Client: The target is a Sel1 repeat family protein: MSEARFPGYLEYQQQDFEAAWPKVIRAAEAGNAEAQCMVGTLYQLGLGAKIDSDKAIEWYERSSAQGYSVATNNLAGMLAIRGEHERSRQLYRLSRQQGFEHSPTISG

The starting antibody Fv, numbered sequentially along each chain, is: VH: QVQLVQSGAEVKKPGSSVKVSCKASGGAFSWYGFSWVRQAPGQGLEWMGGIIPFFDFTNYAQKFQGRVTITADESTSTAYMELSSLRSEDTAVYYCARGVFGVEPRNFWGQGTLVTVSS VL: DIQMTQSPSSLSASVGDRVTITCRASQSKFVEINWYQQKPGKAPKLLIYAADKLQSGVPSRFSGSGSGTDFTLTISSLQPEDFATYYCQQNYSMRQTFGQGTKVEIK

Predicted structure:
């Protein structure tokens, strides 16, 4: 069964971000960790909304707090870019513990 | 320090294809957005498309849809742009450019690759 | 795709002059505007991002303004090294469009 994991999932996968946005944000506000990570990505990349790195981090933090390894990895990357290297390294370790298999190499 | 080094100049015949590489250094390759921008002699800048390897997101300008393929190889930290069915009007300098997401858009540009299409 | 109409296509000015270049976007939907400088034989260099934010290392005589569909790059006191072509560029949902360019020539 390829039913959507939550409303907006299929639209996001099809890169129809205008259609995806109102559905994904609703799922994220309802606590869905994958949807929270997607909202973080929508803000990080400015997909259907203005780029907002602070909001991207906030949503990644919410998703990461639920153990969603992708969000933990993405958060670590954003913090490394901001120069928060120690916290970033800690989050990369956590992401691997949560099951994420593809961490990039970060100098620092 | 970020550096983008592109492959060398090429001379191509009409109807053939060209693949230009852009090797990035100095950071986590997959988290950068890469754009390909070309400039024909005496003309302005023209965006062709871009890729964000981390998100597996690829997008193309309408003009190039169907002729351009943009890819990335994380193991070699290299982005690629392939343009097919070349015509004389595709003669241009092709640039790769990179931005940093979620902080400020710092565009780093490669040195450019001249592609000449002639019979 | 969003079209960017840039004006003028060229201008000549003296050192010390105030120079203004304008860009109009065909749509206003979350358009983020960047400005680039390109000197002959060189890759473009980012000057202004997000319409009005000065890129690190860029002289303060450069400024950007505007919102909606109308955007402006200003050089408050033109210097000899400012001879170049200037491009505006919109960015929306990772799709980009450049204006046609404005060539600035020093008298």
């Amino acid at each position: 069964m390829s039913e959507a994991r939550f409303p907006g999932y299929l639209e996001y996968q099809q890169q129809d971000f205008e259609a995806a946005w109102p559905k994904v944000i609703r799922a994220a506000e309802a606590g869905n960790a994958e949807a929270q990570c997607m909202v973080g990505t929508l803000y990080q990349l400015g997909l259907g909304a203005k780029i907002d790195s602070d909001k991207a981090i906030e949503w990644y933090e919410r998703s990461s707090a639920q153990g969603y390894s992708v969000a933990t990895n993405n958060l670590a990357g954003m913090l490394a870019i901001r120069g928060e290297h120690e916290r970033s390294r800690q989050l990369y370790r956590l992401s691997r513990q949560q099951g994420f298999e593809h961490s990039p190499t970060i100098s620092g | 320090q970020v550096q983008l080094v592109q492959s060398g100049a090429e001379v191509k015949k009409p109807g053939s294809s060209v693949k230009v590489s852009c090797k990035a250094s100095g950071g986590a390759f997959s988290w950068y957005g890469f754009s390909w921008v070309r400039q024909a002699p005496g003309q302005g800048l023209e965006w062709m498309g871009g890729i964000i390897p981390f998100f597996d997101f690829t997008n193309y300008a309408q003009k190039f849809q169907g002729r351009v393929t943009i890819t990335a190889d994380e193991s070699t930290s290299t982005a690629y742009m392939e343009l097919s069915s070349l015509r004389s009007e595709d003669t241009a300098v092709y640039y790769c450019a990179r931005g940093v997401f979620g902080v400020e858009p710092r565009n780093f540009w490669g040195q450019g690759t001249l592609v000449t299409v002639s019979s | 795709d969003i079209q960017m109409t840039q004006s003028p296509s060229s201008l000549s000015a003296s050192v010390g002059d105030r120079v203004t270049i304008t860009c109009r976007a065909s749509q206003s939907k979350f358009v983020e505007i960047n400005w680039y400088q390109q000197k002959p034989g060189k890759a473009p260099k980012l000057l202004i991002y997000a319409a009005d934010k000065l890129q690190s290392g860029v002289p303060s005589r450069f400024s950007g303004s505007g919102s909606g569909t109308d955007f402006t790059l200003t050089i408050s006191s033109l210097q000899p090294e400012d001879f170049a072509t200037y491009y505006c560029q919109q960015n929306y949902s990772m799709r980009q469009t450049f204006g046609q360019g404005t060539k600035v020539e020093i008298k």

Consultant: All structures and outcomes here are computed predictions about the interface, not measurements.

Client: The first mutant has leucine in place of light-chain Glu32, which rests on target Ile51, and asparagine in place of light-chain Tyr92, which grazes target Glu18 and Gly48. Is it an upgrade or a downgrade?

Consultant: A predicted downgrade, so the starting design stays. No reliable pose emerges to explain why.

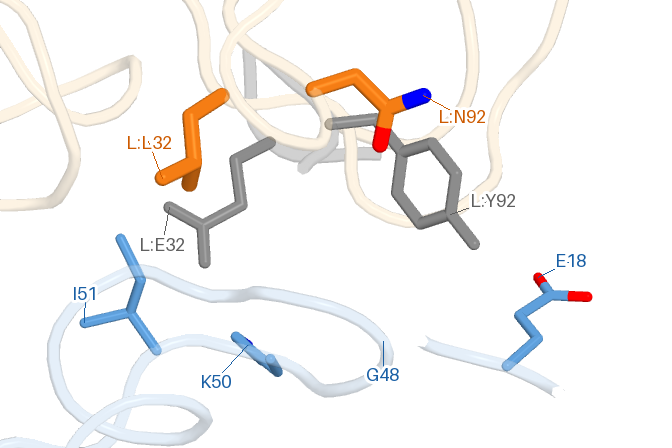
Leucine and asparagine in place of light-chain Glu32 and Tyr92, with old side chains gray, new ones orange, and target Glu18, Gly48 and Ile51 blue. Throughout, dashed lines are the polar contacts of just the one model drawn; the text goes by what most predictions agree on, which may be fewer bonds.

Client: Would tyrosine in place of both heavy-chain Ile52 and light-chain Glu32, which touch target Leu45 and Ile51 respectively, be a gain or a loss?

Consultant: A predicted loss. The pose is again uncertain, and neither mutation can be blamed alone.

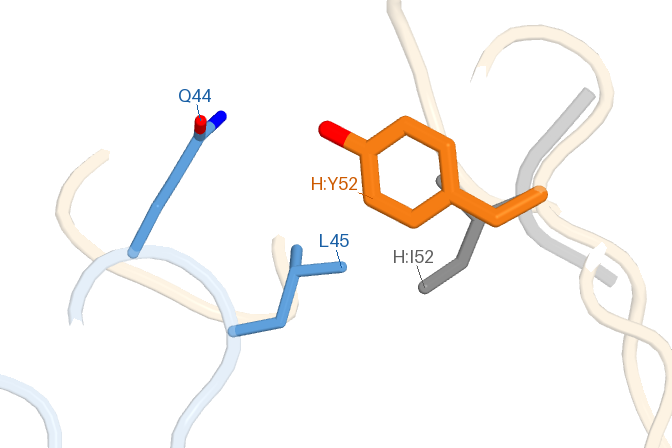
Tyrosine in place of heavy-chain Ile52, with target Gln44 and Leu45.

Client: Light-chain Phe30 lies against target Gly48 and Ala49. Is predicted binding lower or higher with tyrosine in its place?

Consultant: Essentially the same, so phenylalanine stays. Tyrosine covers the same loop residues, suggesting its hydroxyl adds little, though heavy-chain Gly102 gains a backbone hydrogen bond to target Gln44.

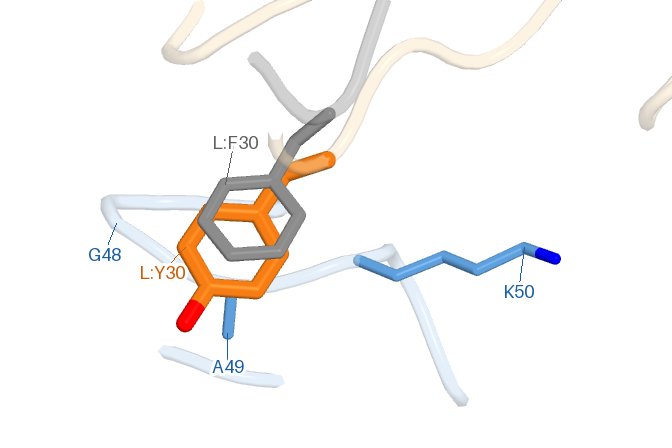
Tyrosine in place of light-chain Phe30, with target Gly48 and Ala49.

Client: Take glycine in place of that Phe30, plus leucine in place of heavy-chain Ala28, which touches target Pro104. How does this stack up against the starting design?

Consultant: Behind it in the predictions, with no dependable pose. Losing the ring may matter, but the effects cannot be separated.

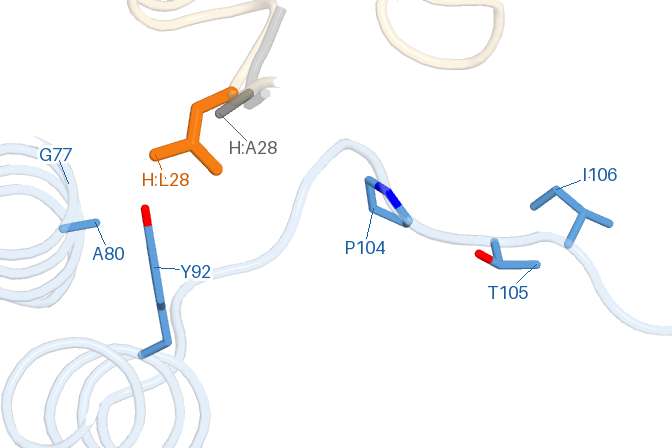
Leucine in place of heavy-chain Ala28, with target Tyr92 and Pro104.

Client: Heavy-chain Phe54 sits against target Asn74. Does the antibody attach better with histidine in its place?

Consultant: Yes, it is predicted to, making this the best design so far. Histidine hydrogen-bonds to Asn74, although heavy-chain Phe57 leaves target Gln15. A polar ring probably suits the asparagine amide better than a hydrocarbon ring does.

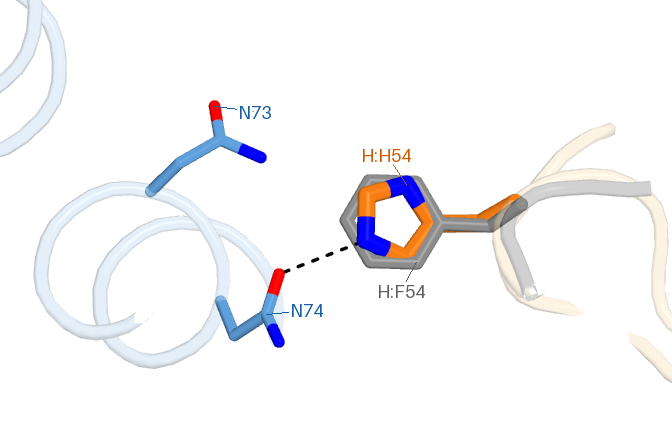
Histidine in place of heavy-chain Phe54, with target Asn73 and Asn74.

Client: Building on that, is phenylalanine in place of heavy-chain Ile52, against target Leu45, an upgrade or a downgrade?

Consultant: A sideways move, as modelled, so isoleucine stays. The ring also meets Leu45, and either hydrophobic side chain seems to serve.

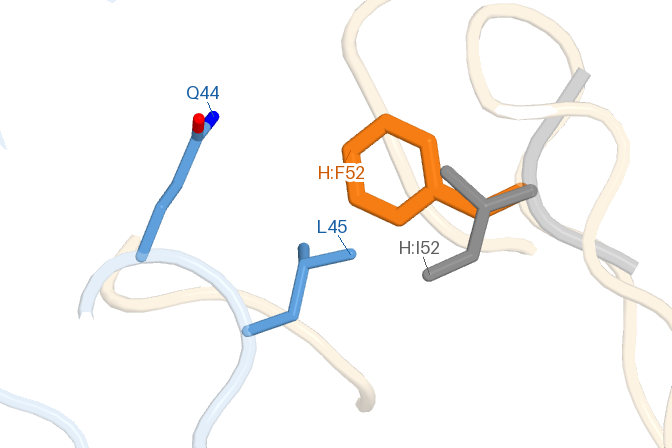
Phenylalanine in place of heavy-chain Ile52, with target Gln44 and Leu45.

Client: Heavy-chain Phe101 touches target Leu45 and Ile51, while light-chain Ser93 hydrogen-bonds to target Gly48's backbone. Would proline in place of Phe101 and asparagine in place of Ser93 be a gain or a loss?

Consultant: A large predicted gain, and both carry forward. Proline retains Leu45. Asparagine keeps the Gly48 bond, meets target Phe17 and bonds backbone to backbone with target Gly46. Light-chain Met94 reaches Leu45, while heavy-chain Phe57 trades target Tyr12 and Leu45 for Gln15. Proline may stiffen its loop and asparagine may fit the target's loop better, but neither is tested alone.

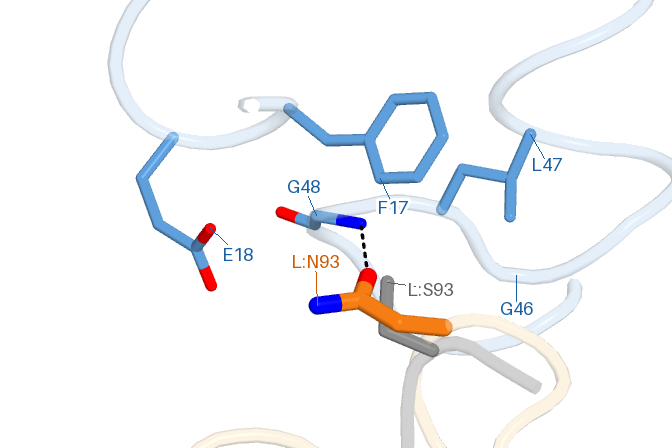
Asparagine in place of light-chain Ser93, with target Phe17, Gly46 and Gly48.

Client: Heavy-chain Ile52 touches target Leu45, and heavy-chain Thr58's backbone bonds to target Gln15. Is predicted binding lower or higher with glycine in place of Ile52 and serine in place of Thr58?

Consultant: Much lower. Serine preserves the backbone bond, but glycine has no lasting contact, so uncovering Leu45 is the likelier cause.

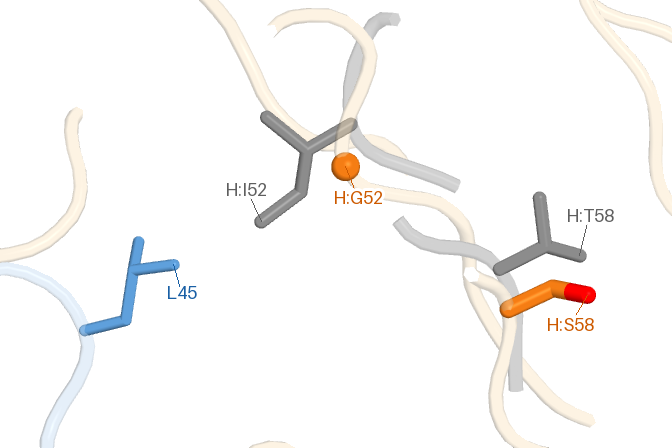
Glycine and serine in place of heavy-chain Ile52 and Thr58, with target Leu45.

Client: Light-chain Phe30 now spans target Gly48, Ala49 and Lys50. How does isoleucine in its place compare with the best design so far?

Consultant: It is predicted to fall behind. Isoleucine keeps Ala49 and Lys50 but misses Gly48, whose exposed backbone probably suits a flat ring better than a branched chain.

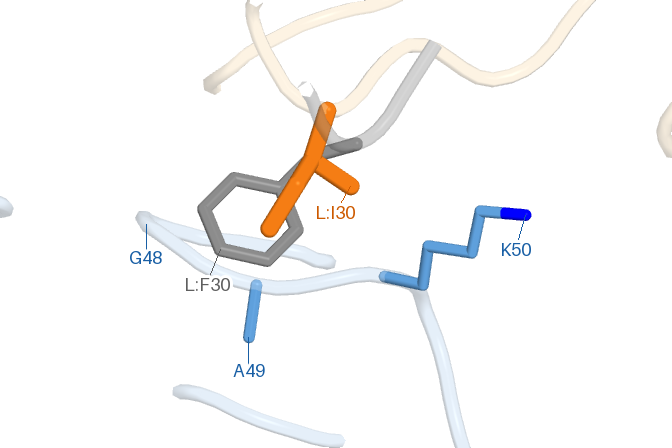
Isoleucine in place of light-chain Phe30, with target Gly48, Ala49 and Lys50.

Client: Heavy-chain Phe55 nestles against target Thr41, Gln44 and Leu45, while heavy-chain Ala28 now has no stable contact. Does the antibody attach better with tyrosine in place of Phe55 and leucine in place of Ala28?

Consultant: No, it is expected to attach less well. Leucine only brushes target Ile81. Tyrosine keeps Thr41 and Leu45 and hydrogen-bonds to target Gln44 and Tyr60. Those bonds may not repay burying a hydroxyl, though leucine could also be responsible.

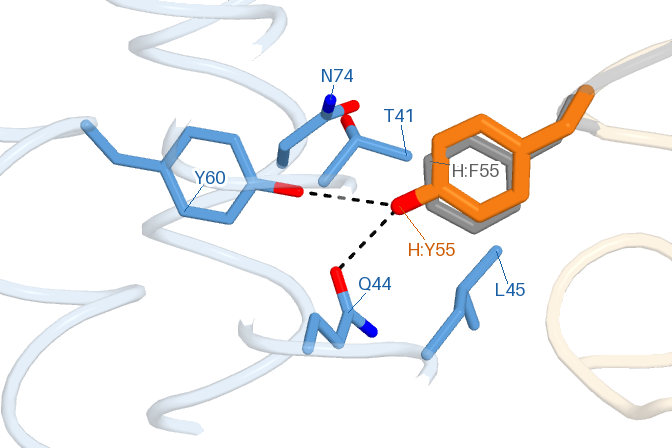
Tyrosine in place of heavy-chain Phe55, with target Thr41, Gln44, Leu45 and Tyr60.

Client: Take tryptophan in place of heavy-chain Asn59, which grazes target Gln15, and leucine in place of light-chain Phe30, on the target's Gly48 loop. Upgrade or downgrade?

Consultant: A steep predicted downgrade. Tryptophan merely skims target Gln15 and Leu47, and leucine misses Gly48. Neighbouring contacts rearrange, and a salt bridge from light-chain Lys29 to target Glu18 apparently cannot compensate.

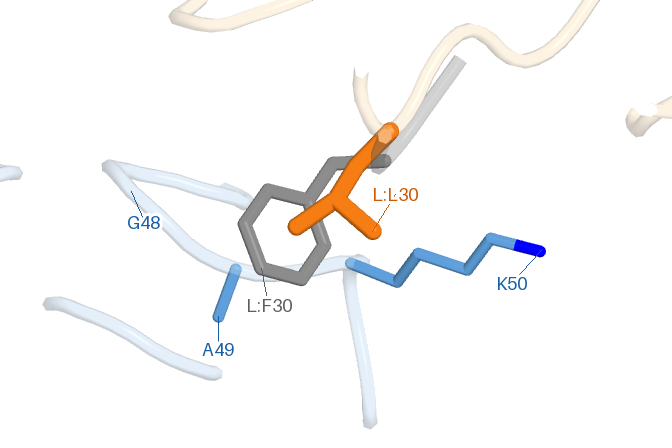
Leucine in place of light-chain Phe30, with target Gly48, Ala49 and Lys50.

Client: Heavy-chain Val100 touches target Ile81, and heavy-chain Glu104 has no consistent partner. Would alanine in place of Val100 and aspartate in place of Glu104 be a gain or a loss?

Consultant: A predicted gain, and both join the best design so far. Both residues meet Ile81, as does heavy-chain Tyr32, while heavy-chain Trp31 gains packing and a hydrogen bond with target Tyr92. Together, the shorter side chains may let the target's helices settle closer.

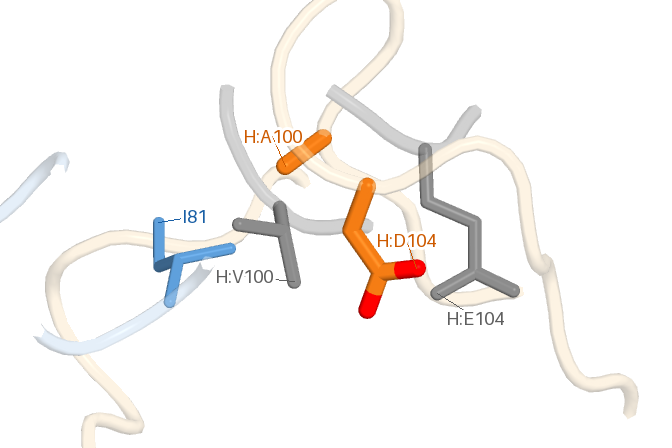
Alanine and aspartate in place of heavy-chain Val100 and Glu104, with target Ile81.

Client: Is predicted binding lower or higher with leucine in place of heavy-chain Phe55, the ring against target Thr41, Gln44 and Leu45?

Consultant: Far lower. Leucine hardly reaches Leu45, and heavy-chain Trp31 and His54 lose their hydrogen bonds to the target. The ring probably braces the surrounding interface as well as filling its own site.

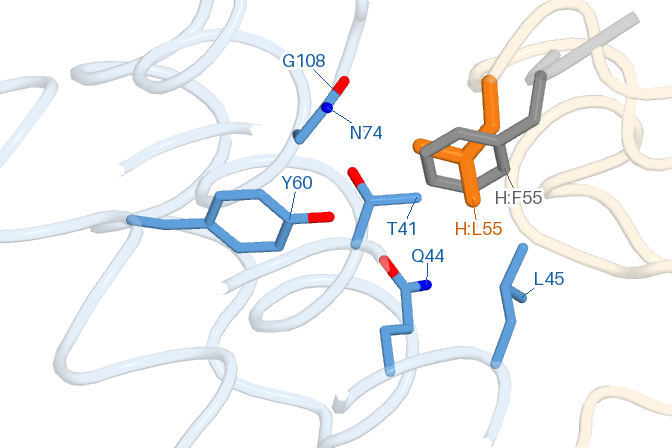
Leucine in place of heavy-chain Phe55, with target Thr41, Gln44 and Leu45.

Client: Light-chain Asn93 bonds to the backbone of target Gly46 and Gly48. How does tyrosine in its place stack up?

Consultant: Far behind, as modelled. Tyrosine hydrogen-bonds to target Glu18 and lies against Leu47 and Gly48, but the bonds to the backbone vanish. Its bulk probably disrupts the close fit to this loop.

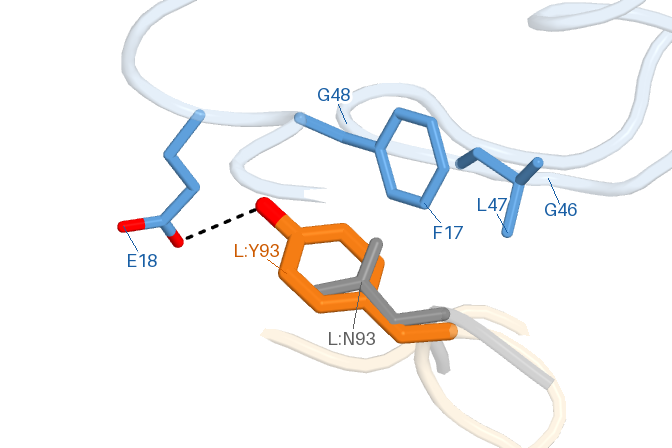
Tyrosine in place of light-chain Asn93, with target Glu18, Gly46, Leu47 and Gly48.

Client: Heavy-chain Tyr32 and Asp104 both touch target Ile81. Does the antibody attach better with phenylalanine in place of Tyr32 and glycine in place of Asp104?

Consultant: No, predicted attachment is much weaker. Both positions lose Ile81, as does heavy-chain Ala100, and heavy-chain Trp31 leaves target Tyr92. These contacts seem interdependent, though either mutation could be the trigger.

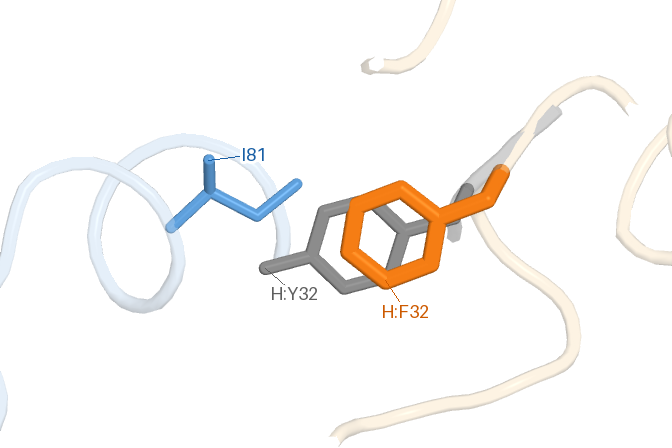
Phenylalanine in place of heavy-chain Tyr32, with target Ile81.

Client: Consider proline in place of heavy-chain Phe55, on target Thr41, Gln44 and Leu45, with lysine in place of light-chain Tyr92, on target Gly48 and Ala49. Upgrade or downgrade?

Consultant: A large predicted downgrade. Proline retains only Thr41, and lysine finds no stable partner. The antibody shifts toward target Phe100 and His102, losing hydrogen bonds to target Asn74 and Tyr92. The missing rings plausibly help set its orientation.

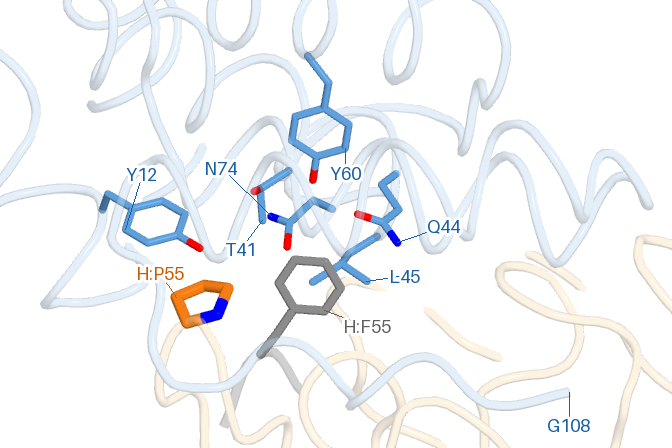
Proline in place of heavy-chain Phe55, with target Thr41, Gln44 and Leu45.

Client: Heavy-chain Gly102 hydrogen-bonds through its backbone to target Ser53. Would isoleucine in its place be a gain or a loss?

Consultant: A predicted loss. The bond disappears, isoleucine only grazes target Ile51, and heavy-chain Trp31 and Ala100 leave target Ile81. The loop probably needs glycine's small size or backbone freedom.

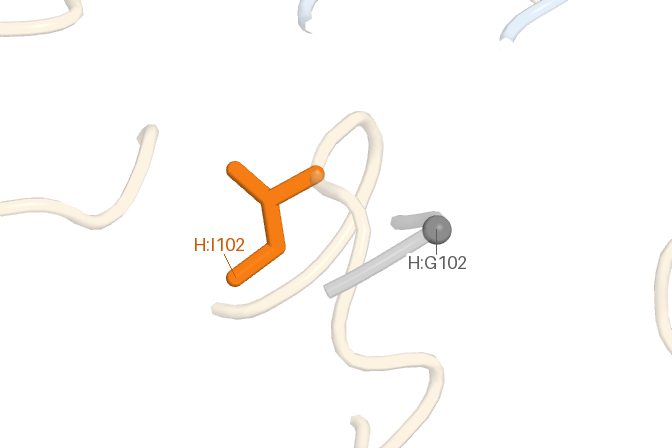
Isoleucine in place of heavy-chain Gly102, with the old binder laid onto the new pose and no target residue near enough to draw.

Client: With just leucine in place of light-chain Phe30, which covers target Gly48, Ala49 and Lys50, is predicted binding lower or higher?

Consultant: Lower. Like isoleucine, leucine misses Gly48, and light-chain Tyr92 also loses target Ala49. Hydrophobicity without a ring seems insufficient here.

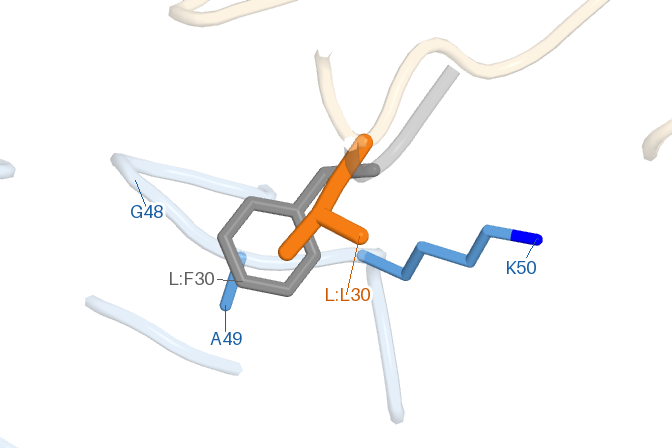
Leucine in place of light-chain Phe30, with target Gly48, Ala49 and Lys50.

Client: Which design is best overall?

Consultant: The one carrying heavy-chain His54, Ala100, Pro101 and Asp104 with light-chain Asn93. It has a confidently modelled interface and is predicted to bind far better than the start: VH: QVQLVQSGAEVKKPGSSVKVSCKASGGAFSWYGFSWVRQAPGQGLEWMGGIIPHFDFTNYAQKFQGRVTITADESTSTAYMELSSLRSEDTAVYYCARGAPGVDPRNFWGQGTLVTVSS VL: DIQMTQSPSSLSASVGDRVTITCRASQSKFVEINWYQQKPGKAPKLLIYAADKLQSGVPSRFSGSGSGTDFTLTISSLQPEDFATYYCQQNYNMRQTFGQGTKVEIK

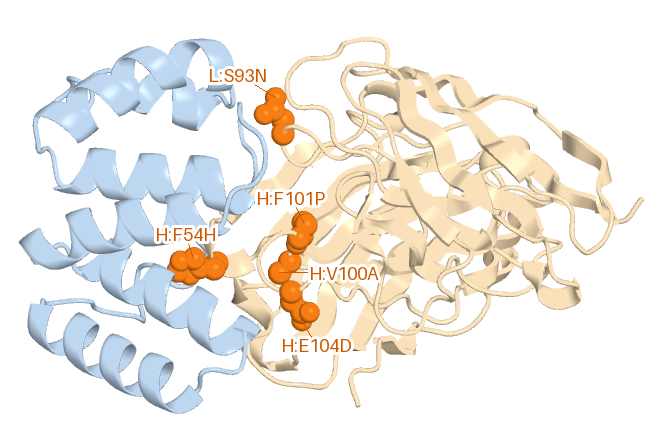
The final complex, with the target pale blue, the antibody pale orange and side chains that differ from the start as orange spheres.

Client: What does this target want from a binder?

Consultant: The predictions favor hydrophobic cover over target Leu45 and Leu47, from heavy-chain Phe55, Phe57 and isoleucine or phenylalanine at 52, plus light-chain Met94. The target's loop from Gly46 to Lys50 suits an aromatic ring at light-chain 30 and a compact hydrogen-bonding residue such as asparagine at light-chain 93.

On the heavy chain, they favor histidine at 54 for target Asn74, and Pro101 beside Gly102 for target Ile51 and Ser53. Short side chains at 100 and 104 join Trp31 and Tyr32 around target Ile81.

They argue against aliphatic replacements for heavy-chain Phe55 or light-chain Phe30, and against bulk at heavy-chain 102 or light-chain 93, where backbone hydrogen bonds appear to need a close fit.